Designing an antibody Fv against a Chryseobacterium DUF6876 domain-containing protein

Target, the DUF6876 domain-containing protein from Chryseobacterium: MNSNNRTSANDLYNVYLVPEELHGYKDGYEFTEGVYDITTYENCLWLFDLILDQKTDADPETQIWCLKRMKQDFFMLTCKNKEGRKCAEIKNVEACFYFDDLTIIKKGKLFCLPIEENIY

Starting Fv, with the heavy chain (HC) and light chain (LC) each numbered sequentially: VH: QVQLVESGGGVVQPGRSLRLSCAASGFIFIAFNMHWVRQAPGKGLEWVAVMTANGGDTDYVDSVKGRFTISRDNSKNTLYLQMNRLRAEDTAVYYCARTVGLGLSPHIALILMRRDVWGQGTTVTVSS VL: DIQMTQSPSSLSASVGDRVTITCRASQGISKFLGWYQQKPGKAPKRLIYAASRLASGVPSRFSGSGSGTEFTLTISSVQPEDFVTYYCLQVYSSRLTFGGGTKVEIK

In silico complex, binder last:
Amino acid sequence: MNSNNRTSANDLYNVYLVPEELHGYKDGYEFTEGVYDITTYENCLWLFDLILDQKTDADPETQIWCLKRMKQDFFMLTCKNKEGRKCAEIKNVEACFYFDDLTIIKKGKLFCLPIEENIY
Amino acid sequence: QVQLVESGGGVVQPGRSLRLSCAASGFIFIAFNMHWVRQAPGKGLEWVAVMTANGGDTDYVDSVKGRFTISRDNSKNTLYLQMNRLRAEDTAVYYCARTVGLGLSPHIALILMRRDVWGQGTTVTVSS
Amino acid sequence: DIQMTQSPSSLSASVGDRVTITCRASQGISKFLGWYQQKPGKAPKRLIYAASRLASGVPSRFSGSGSGTEFTLTISSVQPEDFVTYYCLQVYSSRLTFGGGTKVEIK
Repeated sequence: MNSNNRTSANDLYNVYLVPEELHGYKDGYEFTEGVYDITTYENCLWLFDLILDQKTDADPETQIWCLKRMKQDFFMLTCKNKEGRKCAEIKNVEACFYFDDLTIIKKGKLFCLPIEENIY
Repeated sequence: QVQLVESGGGVVQPGRSLRLSCAASGFIFIAFNMHWVRQAPGKGLEWVAVMTANGGDTDYVDSVKGRFTISRDNSKNTLYLQMNRLRAEDTAVYYCARTVGLGLSPHIALILMRRDVWGQGTTVTVSS
Repeated sequence: DIQMTQSPSSLSASVGDRVTITCRASQGISKFLGWYQQKPGKAPKRLIYAASRLASGVPSRFSGSGSGTEFTLTISSVQPEDFVTYYCLQVYSSRLTFGGGTKVEIK
């Protein structure tokens, strides 16, 4: 199999047009429908556990979490605020994940996709 | 939150017409393929018609072509099935269903298959 | 149209048995297959989507496998509430087609 450019997980278009069900996760955190779609298919709850382990909730600012494939099954996970200030970086994350990258927006206890950010 | 609710079923004589409605809430139709599916008493499930996402192309099972017309009113977020010249064999529970079209990349379409939704059905009985 | 051949049309099992139901597509449909359960008088309830993904709230005794043309629904240990009818559905085409159904009966 040749896996050139598996695209971004964020290419989910035009189906996230109105607020839908929020799905509960641990400690009062919630997933939007888009995050739940990806999490369920990719079995990637480990990603959100890794994010929560960084303990970045002291400031309620919006966080932009990016998972990006570096080589094969190894990824880098980074967090920045909207001004570009880095709040976390985790290298050498080994994972079975189809896409080359995924961006998750964290707004307090809500995880959403970028396309969903202004719906909730 | 996402819900499909069918209505308009009833008992009618052969040759008459009925219009079924499927009211959608929690989403907007244009992004999805919308279908009618039916199940005759004691029988399996049979696909009847589709109106596809974006362009609204329509297609029908052969047994209803020329008699049934699928349509939608986007302002009311409602799908319709106009059923003309009804026959006894059209007797069934009619379900409205939502699917995501294959026009997306295959892997994304598989992820979004989780979002396929069915209504609870409305009963049409065609009887003398 | 894509023909979906489901087998068997019926089977008998005791509580605790492993049950296997198969569907064969007349052409490749990748993983665009769902498995549905239908209790009498009720709308179909989805068990499996994308050939192998468990739908929300569905017990882990249900599993699906396959890709292309051959697909299997497995119930690892049949419970009293599982003695109902099962259907496969391909959604590869906008013209949906269903398997003929499998009635699972108590022995």

All structures here are computed, so every effect on binding is a prediction rather than a measurement.

1. The starting design is the first reference. Its HC Ile28, in CDR-H1, rests on target Leu17 and Val18. HC Arg115, in CDR-H3, lies against target Tyr16 and forms salt bridges with Glu20, Glu33 and Asp37. Would a variant with HC I28F and R115L be predicted to bind less well than the reference? Yes, far less well, and the reference stays. No reliable bound arrangement emerges. Leucine cannot pair with the acidic cluster, a likely cause, though the bulkier HC Phe28 may contribute.

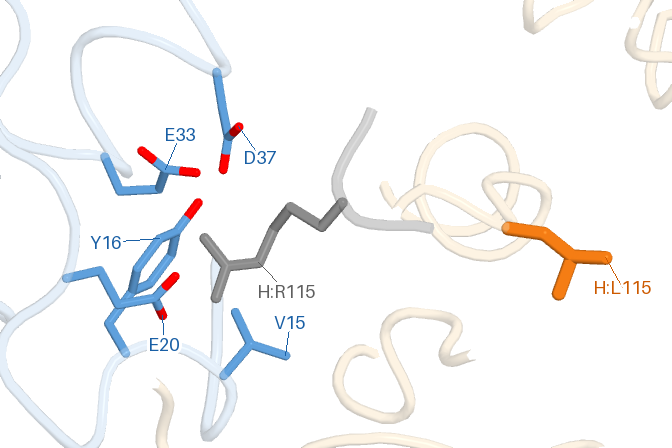
HC R115L is laid onto the reference's pose near target Tyr16, Glu20, Glu33 and Asp37, with the old side chain gray, the new one orange and target residues blue. Here and below, any dashes link polar atoms that lie close in one sampled model; the text goes by what most predictions agree on, which may be fewer bonds.

2. Neither HC Ile30 in CDR-H1 nor HC Ser105 in CDR-H3 keeps a steady hold on the target. With HC I30T and S105D, does the modelled binder become less sticky? No, it becomes stickier, and this variant is the new reference. HC Thr30 still has no lasting contact, but HC Asp105 meets target Thr7 and hydrogen-bonds to it. A carboxylate reaches farther than serine's hydroxyl and is a good acceptor, which could explain the gain, although neither mutation is tested alone.

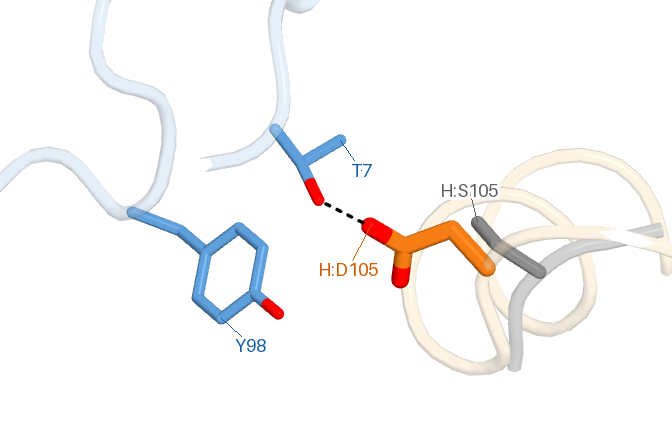
HC S105D is shown with target Thr7 and Tyr98.

3. HC Asn54, in CDR-H2, has no consistent target contact. LC Arg53, in CDR-L2, leans on target Tyr41 and hydrogen-bonds to its backbone. Is the prediction a gain, a loss or no change for HC N54D with LC R53I? Essentially no change, so neither is kept. HC Asp54 finds no steady partner, and LC Ile53 only grazes target Thr40 and Tyr41. The arginine's hydrogen bond appears dispensable.

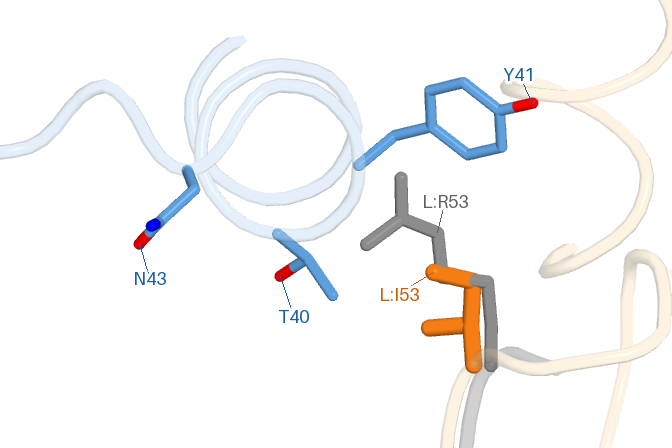
LC R53I is shown with target Thr40, Tyr41 and Asn43.

4. In CDR-H3, HC Leu102 makes no stable contact, while HC Leu112 nestles against target Leu12, Val15 and Tyr16. What verdict would you give HC L102P with L112G? Unfavourable: predicted binding drops sharply, and the reference stands. The complex cannot be modelled with confidence. Glycine removes the side chain that covers this hydrophobic patch, while proline restricts the backbone and may reshape the loop. Either could be responsible.

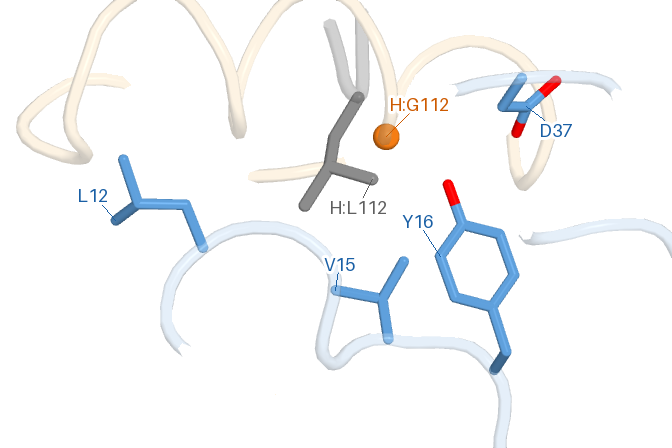
HC L112G is shown with target Leu12, Val15, Tyr16 and Asp37.

5. HC Phe32, in CDR-H1, sits against target Val15. How does the HC F32Y variant compare with the reference? It is predicted to bind more tightly and becomes the reference. HC Tyr32 keeps the Val15 contact, and the differences appear in CDR-H3. HC Ile111 picks up target Ile38, and HC Leu112 trades target Leu12 for Tyr13. HC Arg115 now packs against target Val15 but loses a hydrogen bond to that residue's backbone and the salt bridge to Glu33. The added hydroxyl has no evident target partner, so it may help indirectly, by shifting how the loops settle.

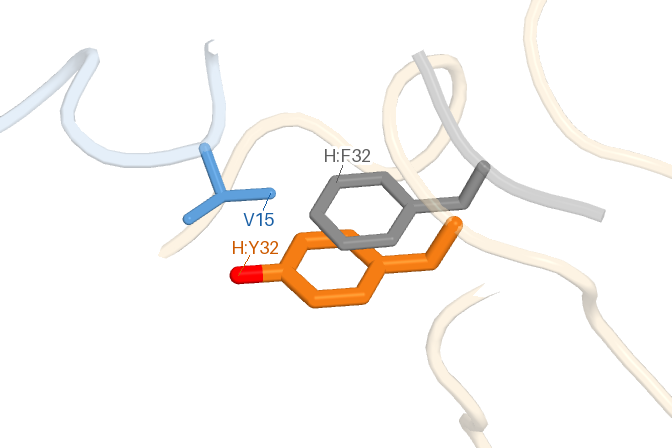
HC F32Y is shown with target Val15.

6. In CDR-H3, HC Gly103 brushes target Tyr13, and HC Leu112 now lies on Tyr13 and Val15. Would HC G103S with L112N be expected to bind less well than the reference? Yes, much less well, and both are dropped. The model gives no dependable placement on the target. Asparagine is close to leucine in size, but its polar amide probably suits this greasy surface poorly. Serine might also disturb a backbone shape that needs glycine.

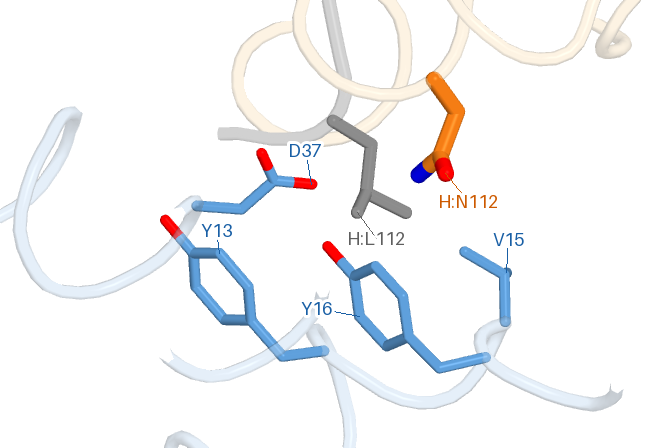
HC L112N is shown with target Tyr13, Val15, Tyr16 and Asp37.

7. HC Ala31, in CDR-H1, lightly touches target Asn14, Val15 and Leu17, and LC Ser56, in CDR-L2, just reaches target Tyr36. Do HC A31Q and LC S56D make the modelled binder less sticky? No, it is about equally sticky, and the reference is unchanged. HC Gln31 hydrogen-bonds to the backbone of target Asn14, and LC Asp56 packs against and hydrogen-bonds to Tyr36, while HC Ile111 loses target Ile38. The new bonds may do little more than replace bonds to water.

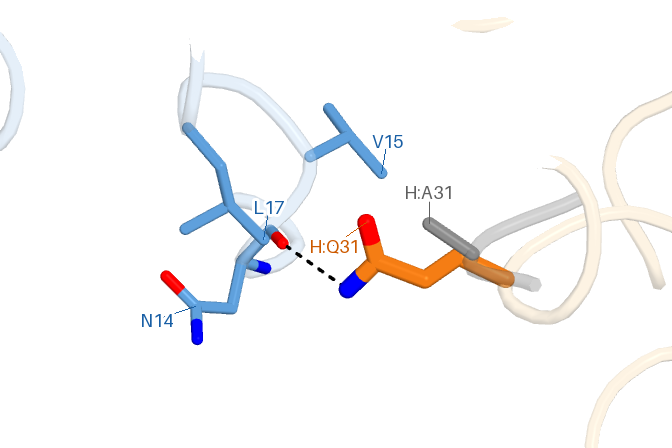
HC A31Q is shown with target Asn14, Val15 and Leu17.

8. HC Asp105 hydrogen-bonds to target Thr7, and HC Leu112 covers target Tyr13 and Val15. Should we expect a gain, a loss or no change from HC D105E with L112N? A large predicted loss, so the reference stays. No trustworthy pose is found. The longer glutamate might fit Thr7 less well, but L112N has now appeared in poor variants with different partners, making it the stronger suspect.

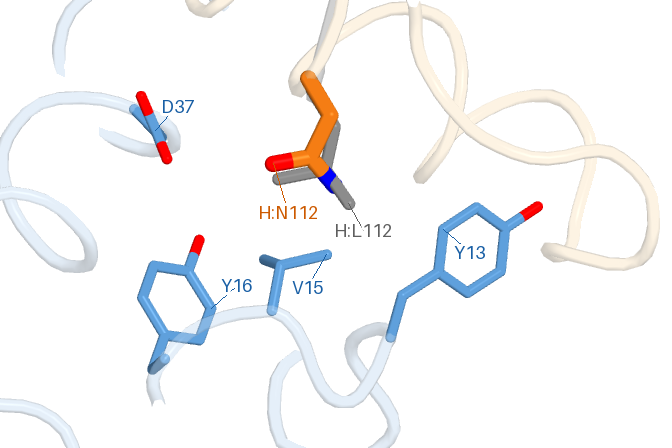
HC L112N is laid onto the reference's pose near target Tyr13, Val15, Tyr16 and Asp37.

9. HC Ile108, in CDR-H3, fits against target Asp11, Leu12 and Phe99, and HC Leu112 against Tyr13 and Val15. What is your verdict on HC I108V with L112E? Unfavourable: computed binding falls steeply, and neither is kept. The binding mode becomes uncertain. Valine shortens a hydrophobic contact, while glutamate puts a negative charge on a largely nonpolar patch near target Asp37. The glutamate seems the harsher change, though the effects are not separated.

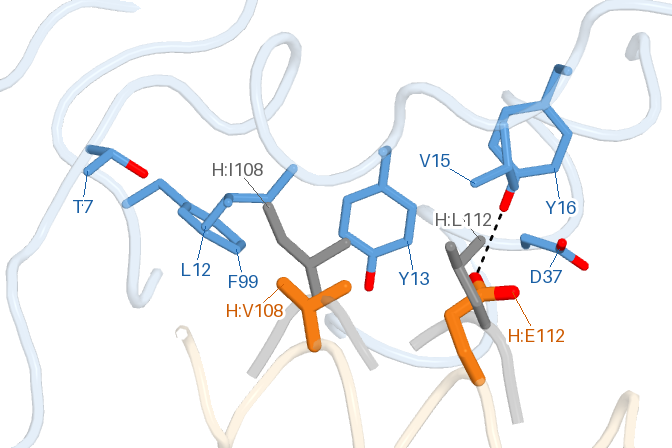
HC I108V and L112E are shown with target Leu12, Tyr13, Val15, Asp37 and Phe99.

10. LC Arg53 still rests on target Tyr41 and bonds to its backbone. How does the LC R53F variant compare with the reference? It is predicted to bind about as well and is not adopted. LC Phe53 packs against Tyr41 without the hydrogen bond. Elsewhere, HC Ile111 loses target Ile38, HC Arg114 loses target Thr40, and LC Ala50 loses target Tyr41. As with isoleucine, the position seems to tolerate a nonpolar side chain.

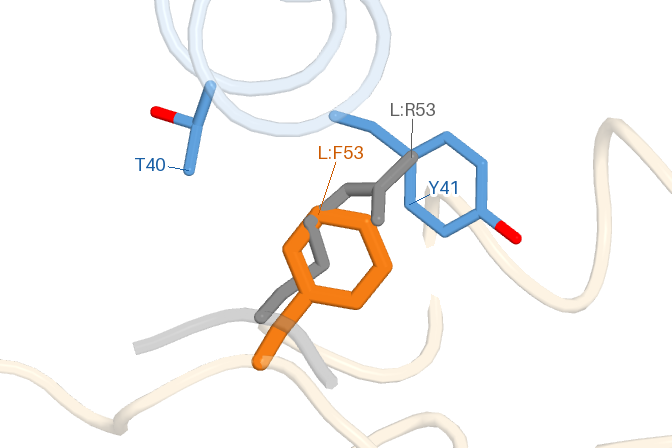
LC R53F is shown with target Thr40 and Tyr41.

11. In CDR-H3, HC Val100 touches target Tyr13. HC Arg114 forms salt bridges with target Glu33 and Asp37 and lies along Tyr36 and Thr40. Would HC V100T with R114T be predicted to bind less well than the reference? Yes, by a wide margin, and the reference holds. No convincing complex is obtained. Threonine has neither arginine's reach nor its charge, so lost salt bridges are a plausible cause. A more polar HC position 100 could add to the cost.

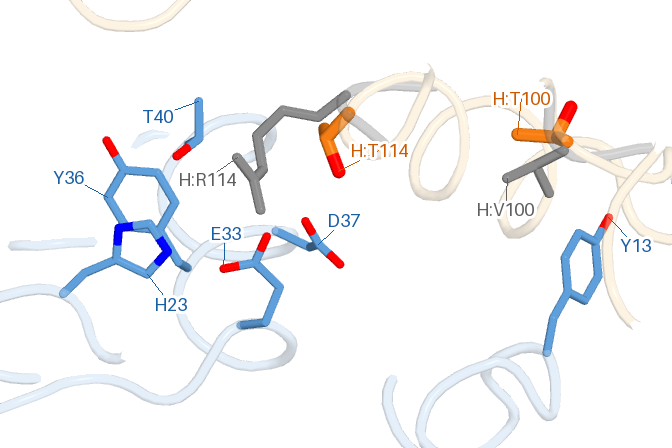
HC R114T and V100T are laid onto the reference's pose near target Tyr13, Glu33, Tyr36, Asp37 and Thr40.

12. HC Phe29, in CDR-H1, has no steady contact with the target, and LC Arg53 holds target Tyr41 as before. With HC F29L and LC R53F, does the modelled binder become less sticky? No, it becomes stickier, and both mutations enter the reference. HC Leu29 makes no lasting contact either, and the contact changes match those of variant 10. Because LC R53F alone is neutral, HC F29L appears to make the difference, by itself or in combination. The contacts do not explain why, though it may alter the packing that supports CDR-H1.

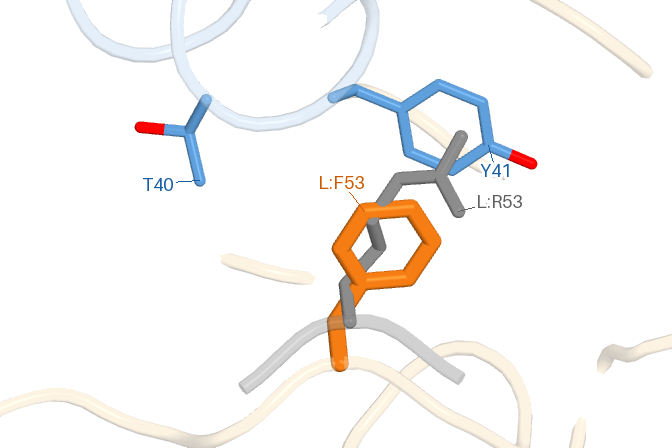
LC R53F is shown with target Thr40 and Tyr41.

13. HC Arg114 pairs with target Glu33 and Asp37 and rests against Tyr36. Is the prediction a gain, a loss or no change for HC R114W? A large loss, leaving the reference in place. The binder can no longer be positioned reliably. This single mutation shows that the position matters in its own right. Small threonine and bulky tryptophan both lack a positive charge, which suggests that the acidic site needs one, though tryptophan may also crowd it.

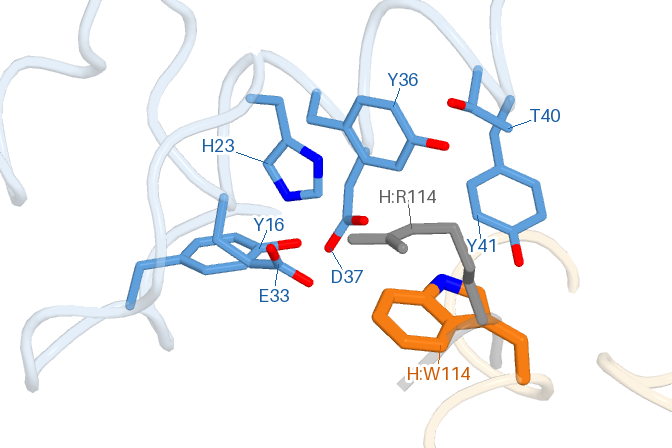
HC R114W is shown with target Glu33, Tyr36, Asp37 and their neighbours.

14. In CDR-H3, the backbone of HC Leu102 now hydrogen-bonds to target Tyr13, and HC Leu110 sits on target Tyr41. What verdict would you give HC L102I with L110Y? Unfavourable: predicted binding goes down a long way, and both are discarded. HC Ile102 has no stable contact and HC Tyr110 only skims Tyr41, although HC Leu112 gains target Tyr16. Isoleucine branches close to the backbone and may spoil the hydrogen bond's geometry, while tyrosine may be too large to sit where leucine does. The blame cannot be divided.

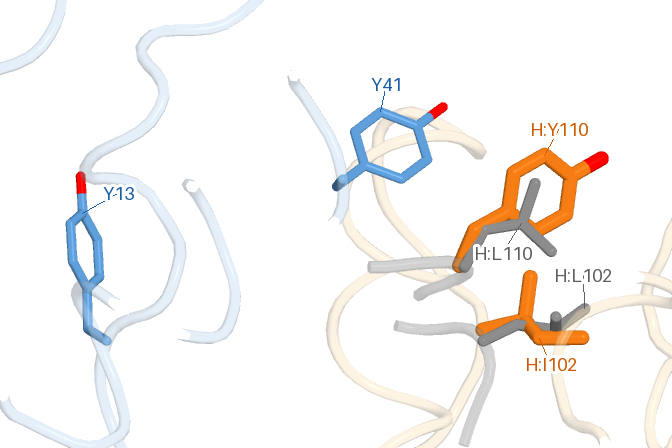
HC L110Y and L102I are shown with target Tyr13 and Tyr41.

The best design overall is variant 12, carrying HC F29L, I30T, F32Y and S105D with LC R53F. It is predicted to bind far better than the starting design, and its modelled interface is moderately confident.

Final sequence: VH: QVQLVESGGGVVQPGRSLRLSCAASGFILTAYNMHWVRQAPGKGLEWVAVMTANGGDTDYVDSVKGRFTISRDNSKNTLYLQMNRLRAEDTAVYYCARTVGLGLDPHIALILMRRDVWGQGTTVTVSS VL: DIQMTQSPSSLSASVGDRVTITCRASQGISKFLGWYQQKPGKAPKRLIYAASFLASGVPSRFSGSGSGTEFTLTISSVQPEDFVTYYCLQVYSSRLTFGGGTKVEIK

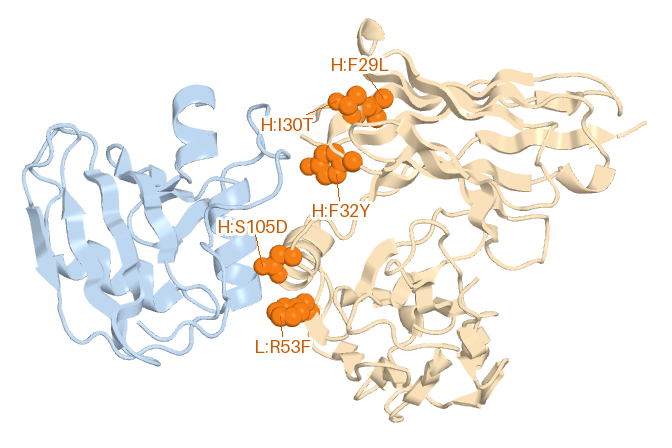
The whole final complex is shown with the target pale blue, the binder pale orange and side chains that differ from the start as orange spheres.

Against this target, the predictions favour an interface carried by CDR-H3, with positive charge facing the acidic patch. HC Arg114 pairs with target Glu33 and Asp37, and HC Arg115 with Glu20 and Asp37. The evidence is most direct for HC Arg114.

They also favour aliphatic side chains on the neighbouring hydrophobic surface: HC Leu112 on target Tyr13 and Val15, HC Ile108 on Leu12 and Phe99, and HC Leu110 and Ile111 on Tyr41. The backbone of HC residues 101 to 103 bonds to target Tyr13. HC His107, never varied, touches target Tyr41, Tyr98 and Phe99 and bonds to Glu42.

Around this core, the favoured choices are tyrosine at HC 32 against target Val15, leucine at HC 29 and, less certainly, aspartate at HC 105 facing target Thr7. LC 53 accepts arginine, isoleucine or phenylalanine, and extra hydrogen bonds from HC 31 and LC 56 bring no predicted benefit together.

The predictions argue against uncharged replacements for either CDR-H3 arginine, against glycine or polar residues at HC 112, and against disturbing HC 102, 103 or 110. Apart from HC R114W, these warnings come from paired mutations, so the cost of each alone remains uncertain.